Two Helices on a Rhodanese Domain: A Minibinder Studied Change by Change

The target is a rhodanese domain-containing protein from Flavobacteriaceae; the sequence shown may be one domain of it. Rhodanese domains are best known for sulfur transfer chemistry.

Target sequence: MKNYIVLSLLFVFVSCTSQEKKPIQVVQNVSVEEFNKMIAQKGTQLVDVRTPTEFKAGHLEKAKLINIFDKDFEEQSLKVLDKSKPVYVYCRSGGRSANAAEIYKKAGFTKVYNLVGGYGAWSAKKLKTIK

The binder is a minibinder of 83 residues.

Starting design: SEILTIITHIIQIIATIRYIRESRELEKLLEETLATPPKDKDDEKFKKMKIRILTKELKDLRRDHIRIQIATDIVLIIIAILD

Structure prediction before any mutation:
Amino acid sequence: MKNYIVLSLLFVFVSCTSQEKKPIQVVQNVSVEEFNKMIAQKGTQLVDVRTPTEFKAGHLEKAKLINIFDKDFEEQSLKVLDKSKPVYVYCRSGGRSANAAEIYKKAGFTKVYNLVGGYGAWSAKKLKTIK
Amino acid sequence: SEILTIITHIIQIIATIRYIRESRELEKLLEETLATPPKDKDDEKFKKMKIRILTKELKDLRRDHIRIQIATDIVLIIIAILD
């Protein structure tokens, strides 16, 4: 009786400590608060994938404009971005930048952070913007 | 109360103006994209991707706008019941 209980508890412990290795997510969707904190570090790779008209109307400080609708979007990105470093992407509402993030993943970037709610959510929180 | 009703209507008007402004550029870009014939197979793939992204963003903007209008209409109904 006691031996079966001890063996049963050991089996439960082995099962609980057994972990399946989960794949590392290359693309992560992050909140405005998290995104703001992450991009505050010096040397952060921040990309605005909107149109030039949208960028001129207001954008995040330090953002590089690379329009996802340009046919050479990936070529432009690879000229200025380091694949070994995190890249932070945003658009108006998160849709365009989610697609840009998948392009970066396929291009060999290992950490890509997408701003949930995009520039709209950023400006609604009254965080700093540049014209 | 009349004040709460007025404030709610102002919120609806602001939301509508914002929706029109935000969708206008994307609608124009979609129209231009649809009107431009592709030059080759690579350009056709790019055009399809661009249409797909623009269509979904416009659909999401419309959905979010409708949700705001319904939510504010529910608030107006609650105000009317409490009177």
């Amino acid at each position: 009786m006691k031996n079966y209980i001890v063996l049963s508890l050991l089996f439960v412990f082995v099962s609980c400590t057994s972990q399946e290795k989960k794949p590392i997510q290359v693309v992560q969707n992050v909140s405005v608060e998290e995104f703001n904190k992450m991009i505050a570090q010096k040397g952060t790779q921040l990309v605005d994938v909107r149109t030039p008209t949208e960028f001129k109307a207001g954008h995040l400080e330090k953002a590089k404009l690379i329009n996802i609708f340009d046919k050479d979007f990936e070529e432009q990105s690879l000229k200025v971005l380091d694949k070994s470093k995190p890249v932070y992407v945003y658009c108006r509402s998160g849709g365009r930048s989610a697609n840009a993030a998948e392009i970066y993943k396929k291009a060999g970037f290992t950490k890509v952070y997408n701003l949930v709610g995009g520039y709209g959510a950023w400006s609604a929180k009254k965080l700093k913007t540049i014209k | 109360s009349e004040i709460l009703t007025i404030i709610t209507h102002i919120i609806q008007i602001i939301a509508t103006i914002r929706y029109i402004r935000e969708s206008r550029e994307l609608e124009k870009l979609l129209e231009e994209t649809l009107a431009t014939p592709p030059k080759d197979k690579d350009d056709e793939k790019f055009k399809k991707m661009k249409i797909r992204i623009l269509t979904k963003e416009l659909k999401d903007l419309r959905r979010d706008h409708i949700r705001i209008q319904i939510a504010t209409d529910i608030v107006l109904i609650i105000i009317a019941i409490l009177d």

Structures and outcomes alike are computed here, not measured, so real binding may differ from what the models predict.

In the starting model, two binder helices meet the target. On helix 1, Glu25 hydrogen-bonds to target Thr51 and rests on Thr53, while Leu29 lies against target Phe69. Helix 2 supplies the rest. Asp43 forms a salt bridge with target Lys71, and Phe46 covers Asp70 and Lys71. Lys50, Ile53 and Leu54 gather on Phe69, with Ile53 also touching target Asn99, to which Arg52 hydrogen-bonds. Further along, Glu57 forms salt bridges with target Arg92 and Arg96. The site thus offers a greasy aromatic residue, flanked by a lysine on one side and arginines on the other.

Each variant below is compared with the current lead, the best design up to that point.

1. The first variant is p.Ile53Leu, in the middle of helix 2. The isoleucine sits against target Phe69 and Asn99. Computed binding goes up by a large margin, and the variant becomes the current lead. Leu53 keeps both contacts and adds target Ile68, and Met49 now reaches Asn99, although Arg52 loses its hydrogen bond there. Leucine is as greasy as isoleucine but branches differently, which probably lets it fill this spot better.

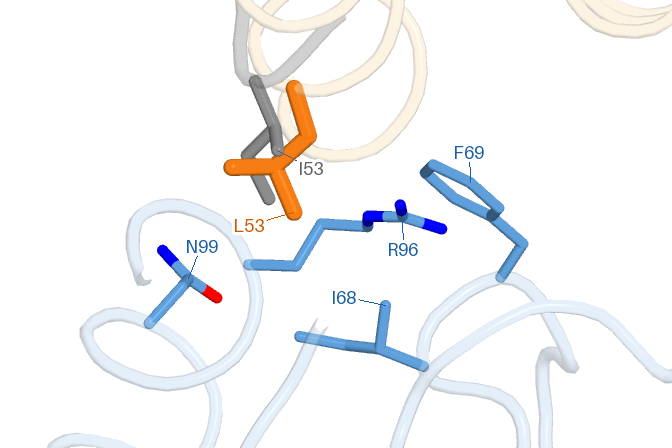
Close-up of p.Ile53Leu with target residues Ile68, Phe69, Arg96 and Asn99; the old side chain is gray, the new one orange and the target blue. Dashes in these pictures mark polar contacts in a single prediction; only those that persist from model to model count as bonds in the text.

2. Next comes p.Phe46Gln, near the start of helix 2's contact surface. Phe46 covers target Phe69, Asp70 and Lys71 in the lead. The modelled interface deteriorates severely, so the lead stands. Gln46 only grazes Lys71, and contacts made by Glu25, Asp43 and Leu53 thin out as well. A likely reason is that glutamine, polar and without a ring, is a poor replacement for an aromatic side chain beside Phe69.

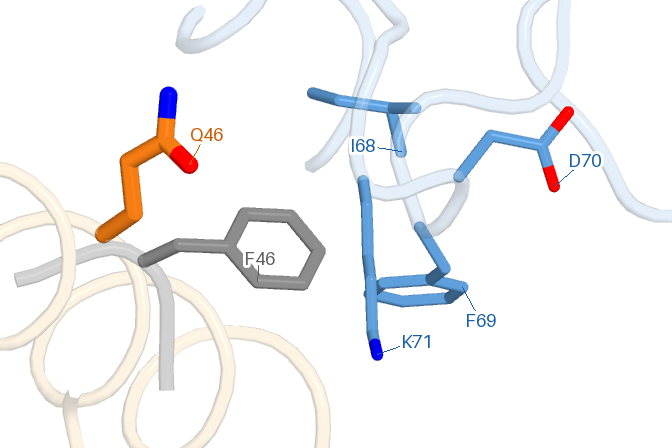
Close-up of p.Phe46Gln with target residues Ile68, Phe69, Asp70 and Lys71.

3. This variant joins p.Asp43Glu/p.Phe46Met/p.Leu61His, all on helix 2. Asp43 pairs with target Lys71, Phe46 covers Phe69, Asp70 and Lys71, and Leu61 rests on target Arg92. Binding is predicted to be impaired, again heavily, and the lead is kept. Neither Glu43 nor Met46 holds a steady contact, whereas His61 still touches Arg92. Losing the charge pair and the aromatic ring together may explain the drop, but the changes cannot be separated.

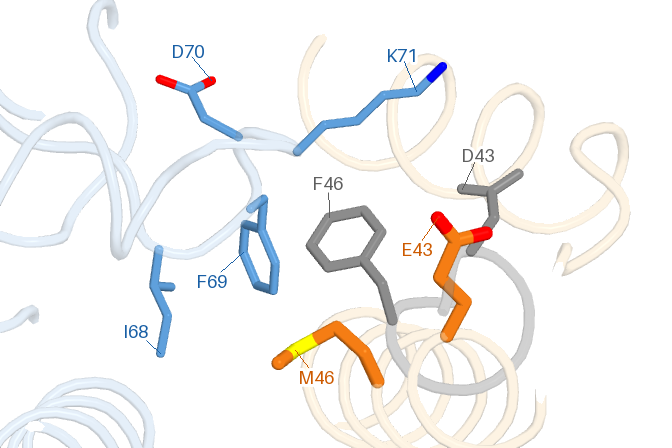
Close-up of p.Phe46Met and p.Asp43Glu with target residues Ile68, Phe69, Asp70 and Lys71.

4. Attention moves to helix 1 with p.Glu25His/p.Leu26Tyr. Glu25 hydrogen-bonds to target Thr53 in the lead, and Leu26 only brushes Phe69. The variant is predicted to improve binding clearly, and both changes are carried forward. His25 hydrogen-bonds to Thr51 and also lies on Thr53 and Glu54; Tyr26 hydrogen-bonds to target Glu54, Arg92 and Arg96. Tyrosine combines a ring with a polar hydroxyl, which plausibly suits this charged patch, though the share of each change is unknown.

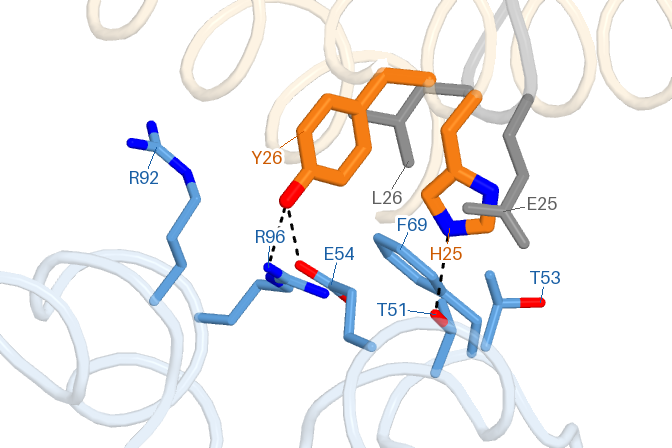
Close-up of p.Glu25His and p.Leu26Tyr with target residues Thr51, Thr53, Glu54, Phe69, Arg92 and Arg96.

5. Back on helix 2, the variant is p.Lys50Glu/p.Leu61Met. Lys50 lies along target Phe69, and Leu61 along Arg92. There is a predicted loss, and the lead remains. Both new side chains keep their predecessors' contacts; what disappears is Tyr26's hydrogen bond to Arg92. The contacts therefore leave most of the loss unexplained.

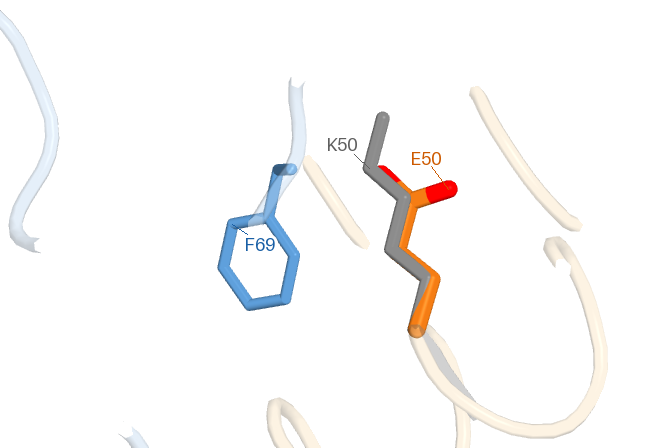
Close-up of p.Lys50Glu with target residue Phe69.

6. One change on each helix makes up p.His25Asn/p.Glu57Asp. His25 hydrogen-bonds to Thr51 and touches Thr53 and Glu54, while Glu57 forms salt bridges with Arg92 and Arg96. Computed binding stays about level, and the lead is not replaced. Asn25 barely meets Thr53, and Asp57 keeps Arg96 but not Arg92. Meanwhile the neighbouring Asp60 gains a hydrogen bond to target Ser93, which may offset part of what is lost.

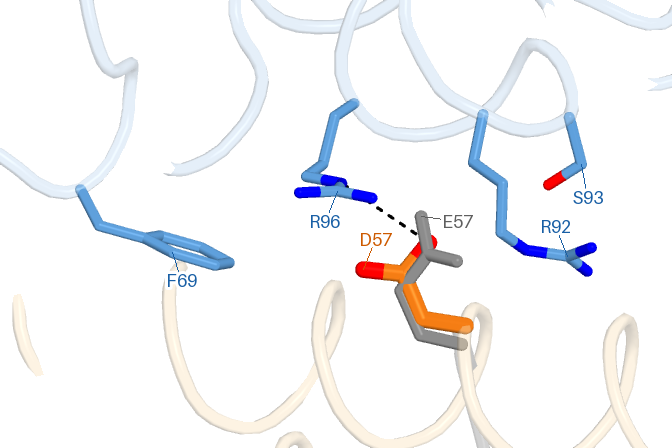
Close-up of p.Glu57Asp with target residues Phe69, Arg92, Ser93 and Arg96.

7. The next variant is p.His25Phe/p.Phe46Val/p.Met49Phe. In the lead, His25 hydrogen-bonds to Thr51, Phe46 covers Phe69, Asp70 and Lys71, and Met49 rests on Asn99. The modelled interface deteriorates, and the lead holds. Phe25 stays on Thr53 and Glu54 but gives up Thr51; Val46 reaches only Lys71; Phe49 touches Ile68 and Asn99. Asp43's salt bridge also goes. Phenylalanine cannot hydrogen-bond through its side chain and valine is small, so either change could contribute.

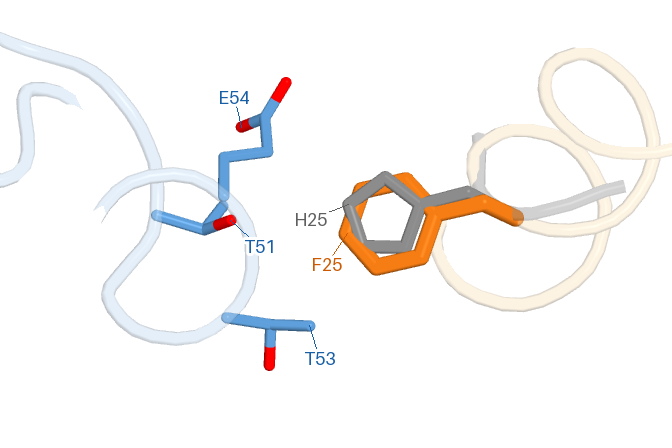
Close-up of p.His25Phe, the old binder laid onto the new pose, with target residues Thr51, Thr53 and Glu54.

8. Here p.Glu22Trp/p.Leu29Ile on helix 1 joins p.Glu57Asp on helix 2. Glu22 has no steady contact, Leu29 barely meets Thr51, and Glu57 pairs with Arg92 and Arg96. Computed binding goes up clearly, and all these changes enter the current lead. Trp22 now covers target Thr53, Glu54 and Ala57; Ile29 remains marginal; Asp57 keeps both salt bridges, and Asp60 hydrogen-bonds to Ser93. The broad ring of Trp22 is a plausible source of gain, though no variant tests it alone.

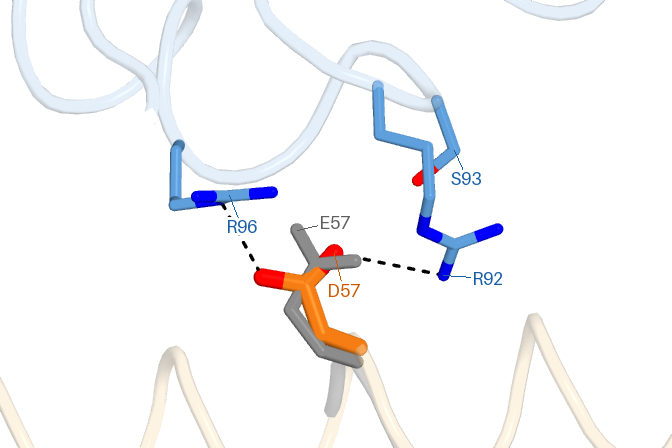
Close-up of p.Glu57Asp with target residues Arg92, Ser93 and Arg96.

9. Consider p.Tyr26Phe/p.Phe46His/p.Leu54Ile. Tyr26 hydrogen-bonds to Glu54, Arg92 and Arg96; Phe46 covers Phe69, Asp70 and Lys71; Leu54 sits on Phe69. No real shift in computed binding follows, and the lead stays. Phe26 retains contact with Glu54 and Arg96 without hydrogen bonds. His46 hydrogen-bonds to the backbone of target Phe69, and Ile54 still touches that residue. Keeping a ring at both aromatic positions may be what preserves the balance.

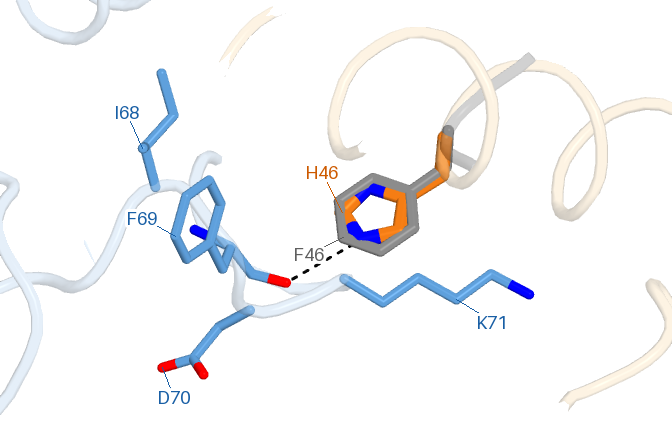
Close-up of p.Phe46His with target residues Ile68, Phe69, Asp70 and Lys71.

10. A single change, p.Leu53Tyr, returns to the middle of helix 2, where Leu53 touches Phe69, Arg96 and Asn99. Binding is predicted to be impaired, and the leucine stays. Tyr53 keeps those contacts and adds target Gly95, yet Tyr26 loses its hydrogen bond to Arg92, and Met49 and Arg52 both let go of Asn99. The larger side chain probably disturbs its neighbours more than its extra contact repays.

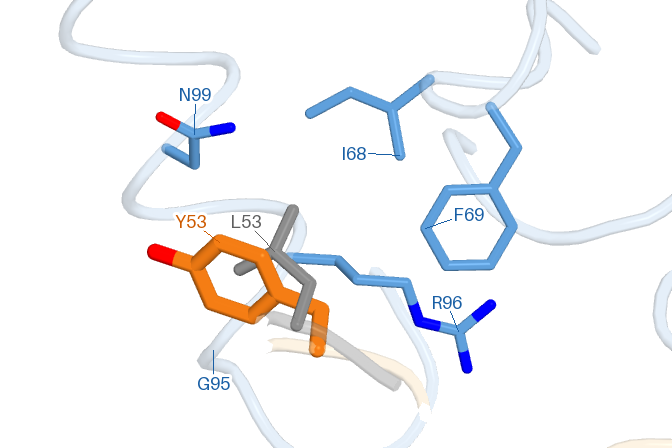
Close-up of p.Leu53Tyr with target residues Ile68, Phe69, Gly95, Arg96 and Asn99.

11. Both helices change in p.Tyr26Trp/p.Met49Thr/p.Leu61Glu. Tyr26 hydrogen-bonds to Glu54, Arg92 and Arg96, Met49 rests on Asn99, and Leu61 on Arg92. The result is a predicted loss, so the lead is unchanged. Trp26 touches Glu54 and Arg96 without the hydrogen bonds, and Thr49 hardly reaches Asn99. Glu61 gains a salt bridge with Arg92, but Asp57 loses its own. The new charge pair may simply replace the old one.

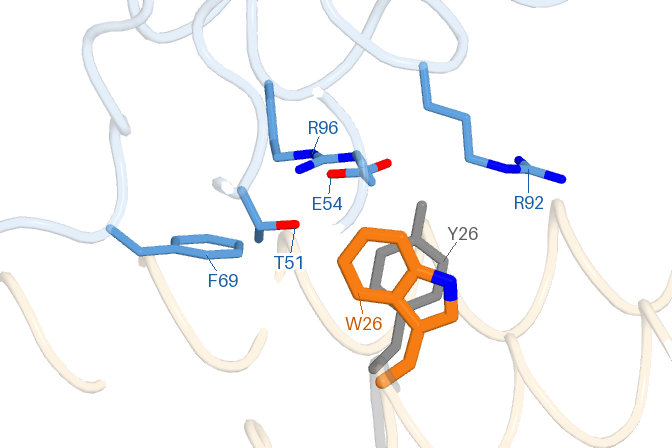
Close-up of p.Tyr26Trp with target residues Thr51, Glu54, Phe69, Arg92 and Arg96.

12. In p.Phe46His/p.Leu54Val, both positions face target Phe69, and Phe46 also covers Asp70 and Lys71. Computed binding is about the same, and the lead is retained. His46 hydrogen-bonds to the backbone of Phe69 and touches Lys71, while Val54 still meets Phe69. The histidine's new hydrogen bond may make up for the greasy contact given away.

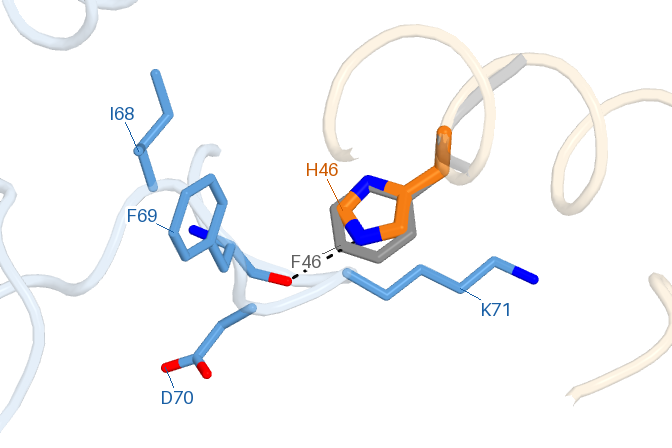
Close-up of p.Phe46His, the old binder laid onto the new pose, with target residues Ile68, Phe69, Asp70 and Lys71.

13. The variant p.Tyr26Gln/p.Leu61Asn alters the side chains around target Arg92: Tyr26 hydrogen-bonds to it, as well as to Glu54 and Arg96, and Leu61 rests on it. The modelled interface deteriorates greatly, and the lead survives. Gln26 only skims Thr51, Phe69 and Arg96. Asn61 does hydrogen-bond to Arg92, but Trp22 slips away from Thr53 and Ala57. Loss of the aromatic ring at 26 is a reasonable suspect, though Asn61 may share the blame.

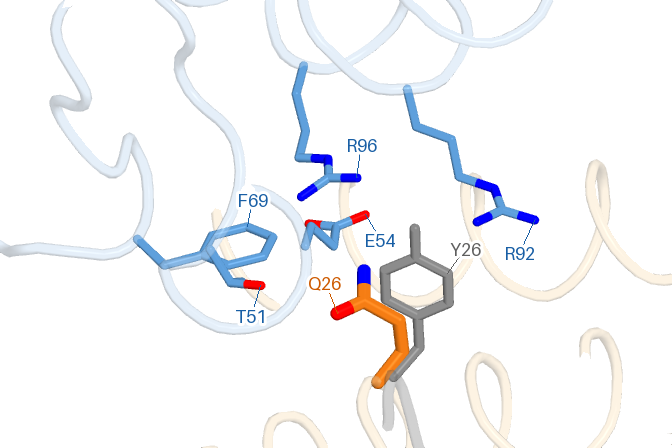
Close-up of p.Tyr26Gln with target residues Thr51, Glu54, Phe69, Arg92 and Arg96.

14. Larger side chains arrive with p.Met49Arg/p.Leu61Tyr, replacing a methionine on Asn99 and a leucine on Arg92. Computed binding goes down, and neither change is kept. Arg49 hydrogen-bonds to Asn99 and Tyr61 still touches Arg92, but Arg52 loses its bond to Asn99 and Asp57 its backbone hydrogen bond to Arg92. Perhaps Arg49 takes over Asn99 at Arg52's expense.

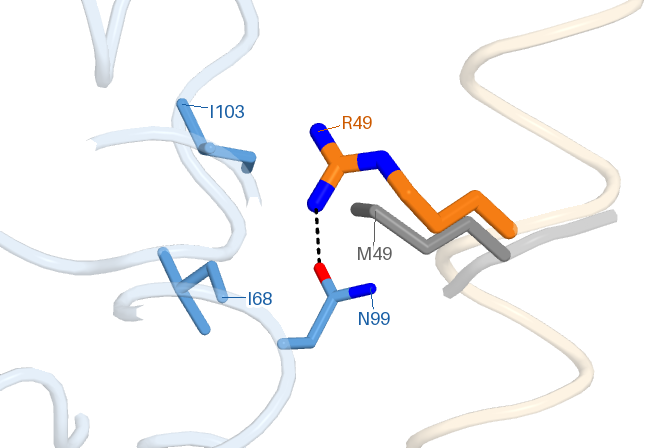
Close-up of p.Met49Arg with target residues Ile68, Asn99 and Ile103.

15. Helix 2 takes p.Met49Leu/p.Leu54Phe/p.Asp60Glu. Met49 touches Asn99, Leu54 touches Phe69, and Asp60 hydrogen-bonds to Ser93. A predicted loss results, and the lead stands. Locally there are gains: Leu49 adds Phe69, Phe54 adds Thr51 and Arg96, and Glu60 adds a salt bridge with Arg92. Tyr26, however, loses its hydrogen bonds to both arginines, possibly because the bulkier Phe54 disturbs it.

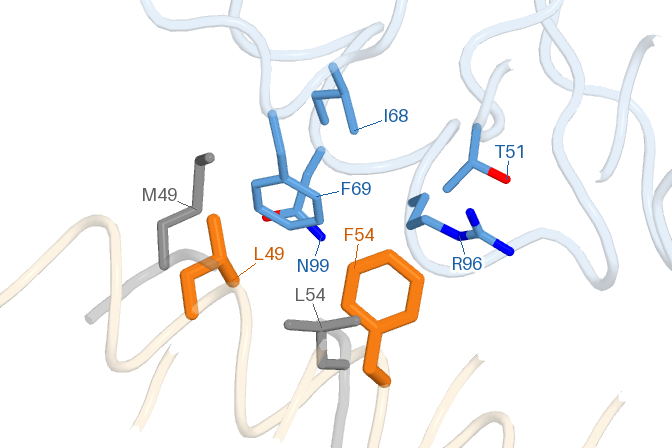
Close-up of p.Leu54Phe and p.Met49Leu with target residues Thr51, Ile68, Phe69, Arg96 and Asn99.

16. With p.Phe46His/p.Leu54Thr, the two positions on target Phe69 change again, Phe46 covering Asp70 and Lys71 too. Computed binding holds roughly steady, and the lead is not displaced. His46 hydrogen-bonds to Phe69's backbone, and Thr54 barely meets that residue. Tyr26 and Asp57 lose polar contacts with Arg92, while Ile29 now touches Phe69, which may compensate in part.

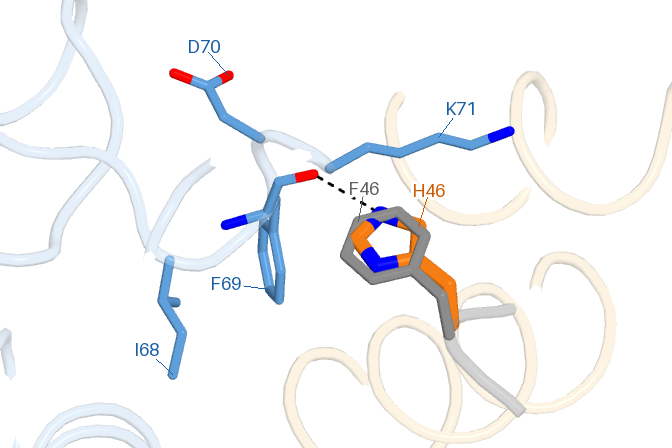
Close-up of p.Phe46His with target residues Ile68, Phe69, Asp70 and Lys71.

17. The change p.Asp57Tyr stands alone. Asp57 forms salt bridges with Arg92 and Arg96, and its own backbone hydrogen-bonds to Arg92. Binding is predicted to be impaired drastically, and the aspartate remains in the lead. The model does not place this variant reliably, so its new contacts cannot be read. Tyrosine lacks the negative charge that pairs with the arginines, which probably matters here.

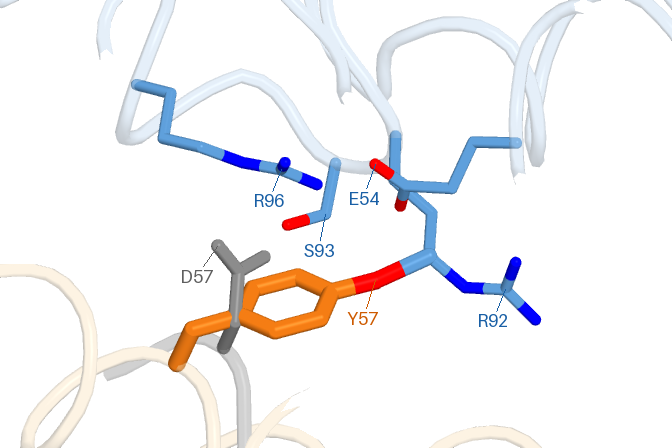
Close-up of p.Asp57Tyr with target residues Glu54, Arg92, Ser93 and Arg96.

18. Finally, p.Phe46His/p.Lys56Arg alters Phe46, on Phe69, Asp70 and Lys71, and Lys56, which lies on target Gly95. Computed binding barely moves, and the lead is unchanged. His46 hydrogen-bonds to the backbone of Phe69 while touching its side chain and Lys71, and Arg56 stays on Gly95. Both swaps are mild in kind, a ring for a ring and a positive charge for a positive charge, which fits the level result.

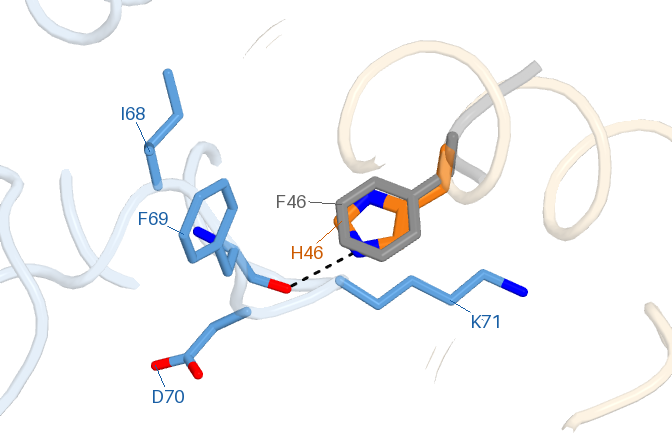
Close-up of p.Phe46His with target residues Ile68, Phe69, Asp70 and Lys71.

The best design overall is therefore the lead set by p.Glu22Trp/p.Leu29Ile/p.Glu57Asp, which also carries p.Ile53Leu and p.Glu25His/p.Leu26Tyr. Its computed binding is far better than that of the starting design, and its interface is modelled with confidence.

Final design: SEILTIITHIIQIIATIRYIRWSRHYEKILEETLATPPKDKDDEKFKKMKIRLLTKDLKDLRRDHIRIQIATDIVLIIIAILD

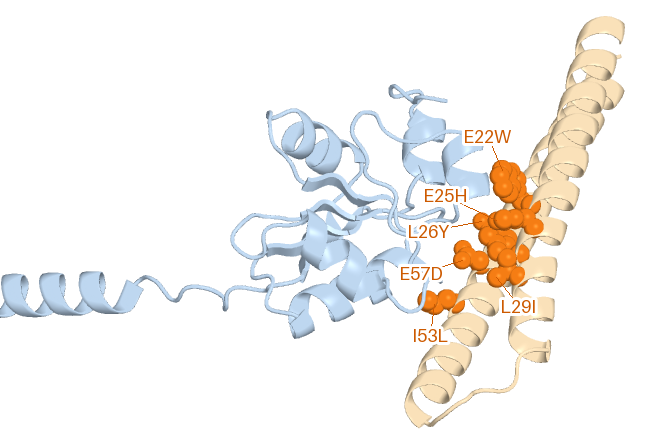
The whole final complex, target pale blue and binder pale orange, with side chains that differ from the start as orange spheres.

What does this target want from a binder? The predictions favor a greasy centre on helix 2, gathered on target Phe69. Position 53 gives the clearest lesson, since its changes were tried alone: leucine is favored over both isoleucine and tyrosine. Position 46 wants a ring. Phenylalanine serves well and histidine holds level in every combination tried, whereas glutamine alone is strongly disfavored; methionine and valine appear only in losing combinations. Position 54 tolerates isoleucine, valine or threonine alongside His46, while phenylalanine belongs to a variant that loses.

Target Arg92 and Arg96 call for a short acid at position 57. Aspartate and glutamate both work, and tyrosine is strongly disfavored. Nearby, Tyr26 offers a ring and hydrogen bonds. Phenylalanine holds level there in combination, so the hydroxyl is not clearly essential; tryptophan and glutamine occur only in variants that lose.

On helix 1, Trp22 covers Thr53, Glu54 and Ala57, and His25 meets Thr51 and Thr53. Both arrived with other changes, so their separate value is unproven, and asparagine at 25 holds level alongside Asp57.

At the other end, Asp43 pairs with target Lys71, and this short acid is worth keeping. The predictions also favor leaving Met49, Lys50, Asp60 and Leu61 alone, because every variant that changes them loses, though always in company with another change. Lys56 can become arginine without evident cost.

Above all, avoid replacing the ring at 46 with a flexible polar chain, removing the acid at 57, or adding bulk at 53. A new contact is not a gain in itself: several variants add one, disturb their neighbours, and still come out behind.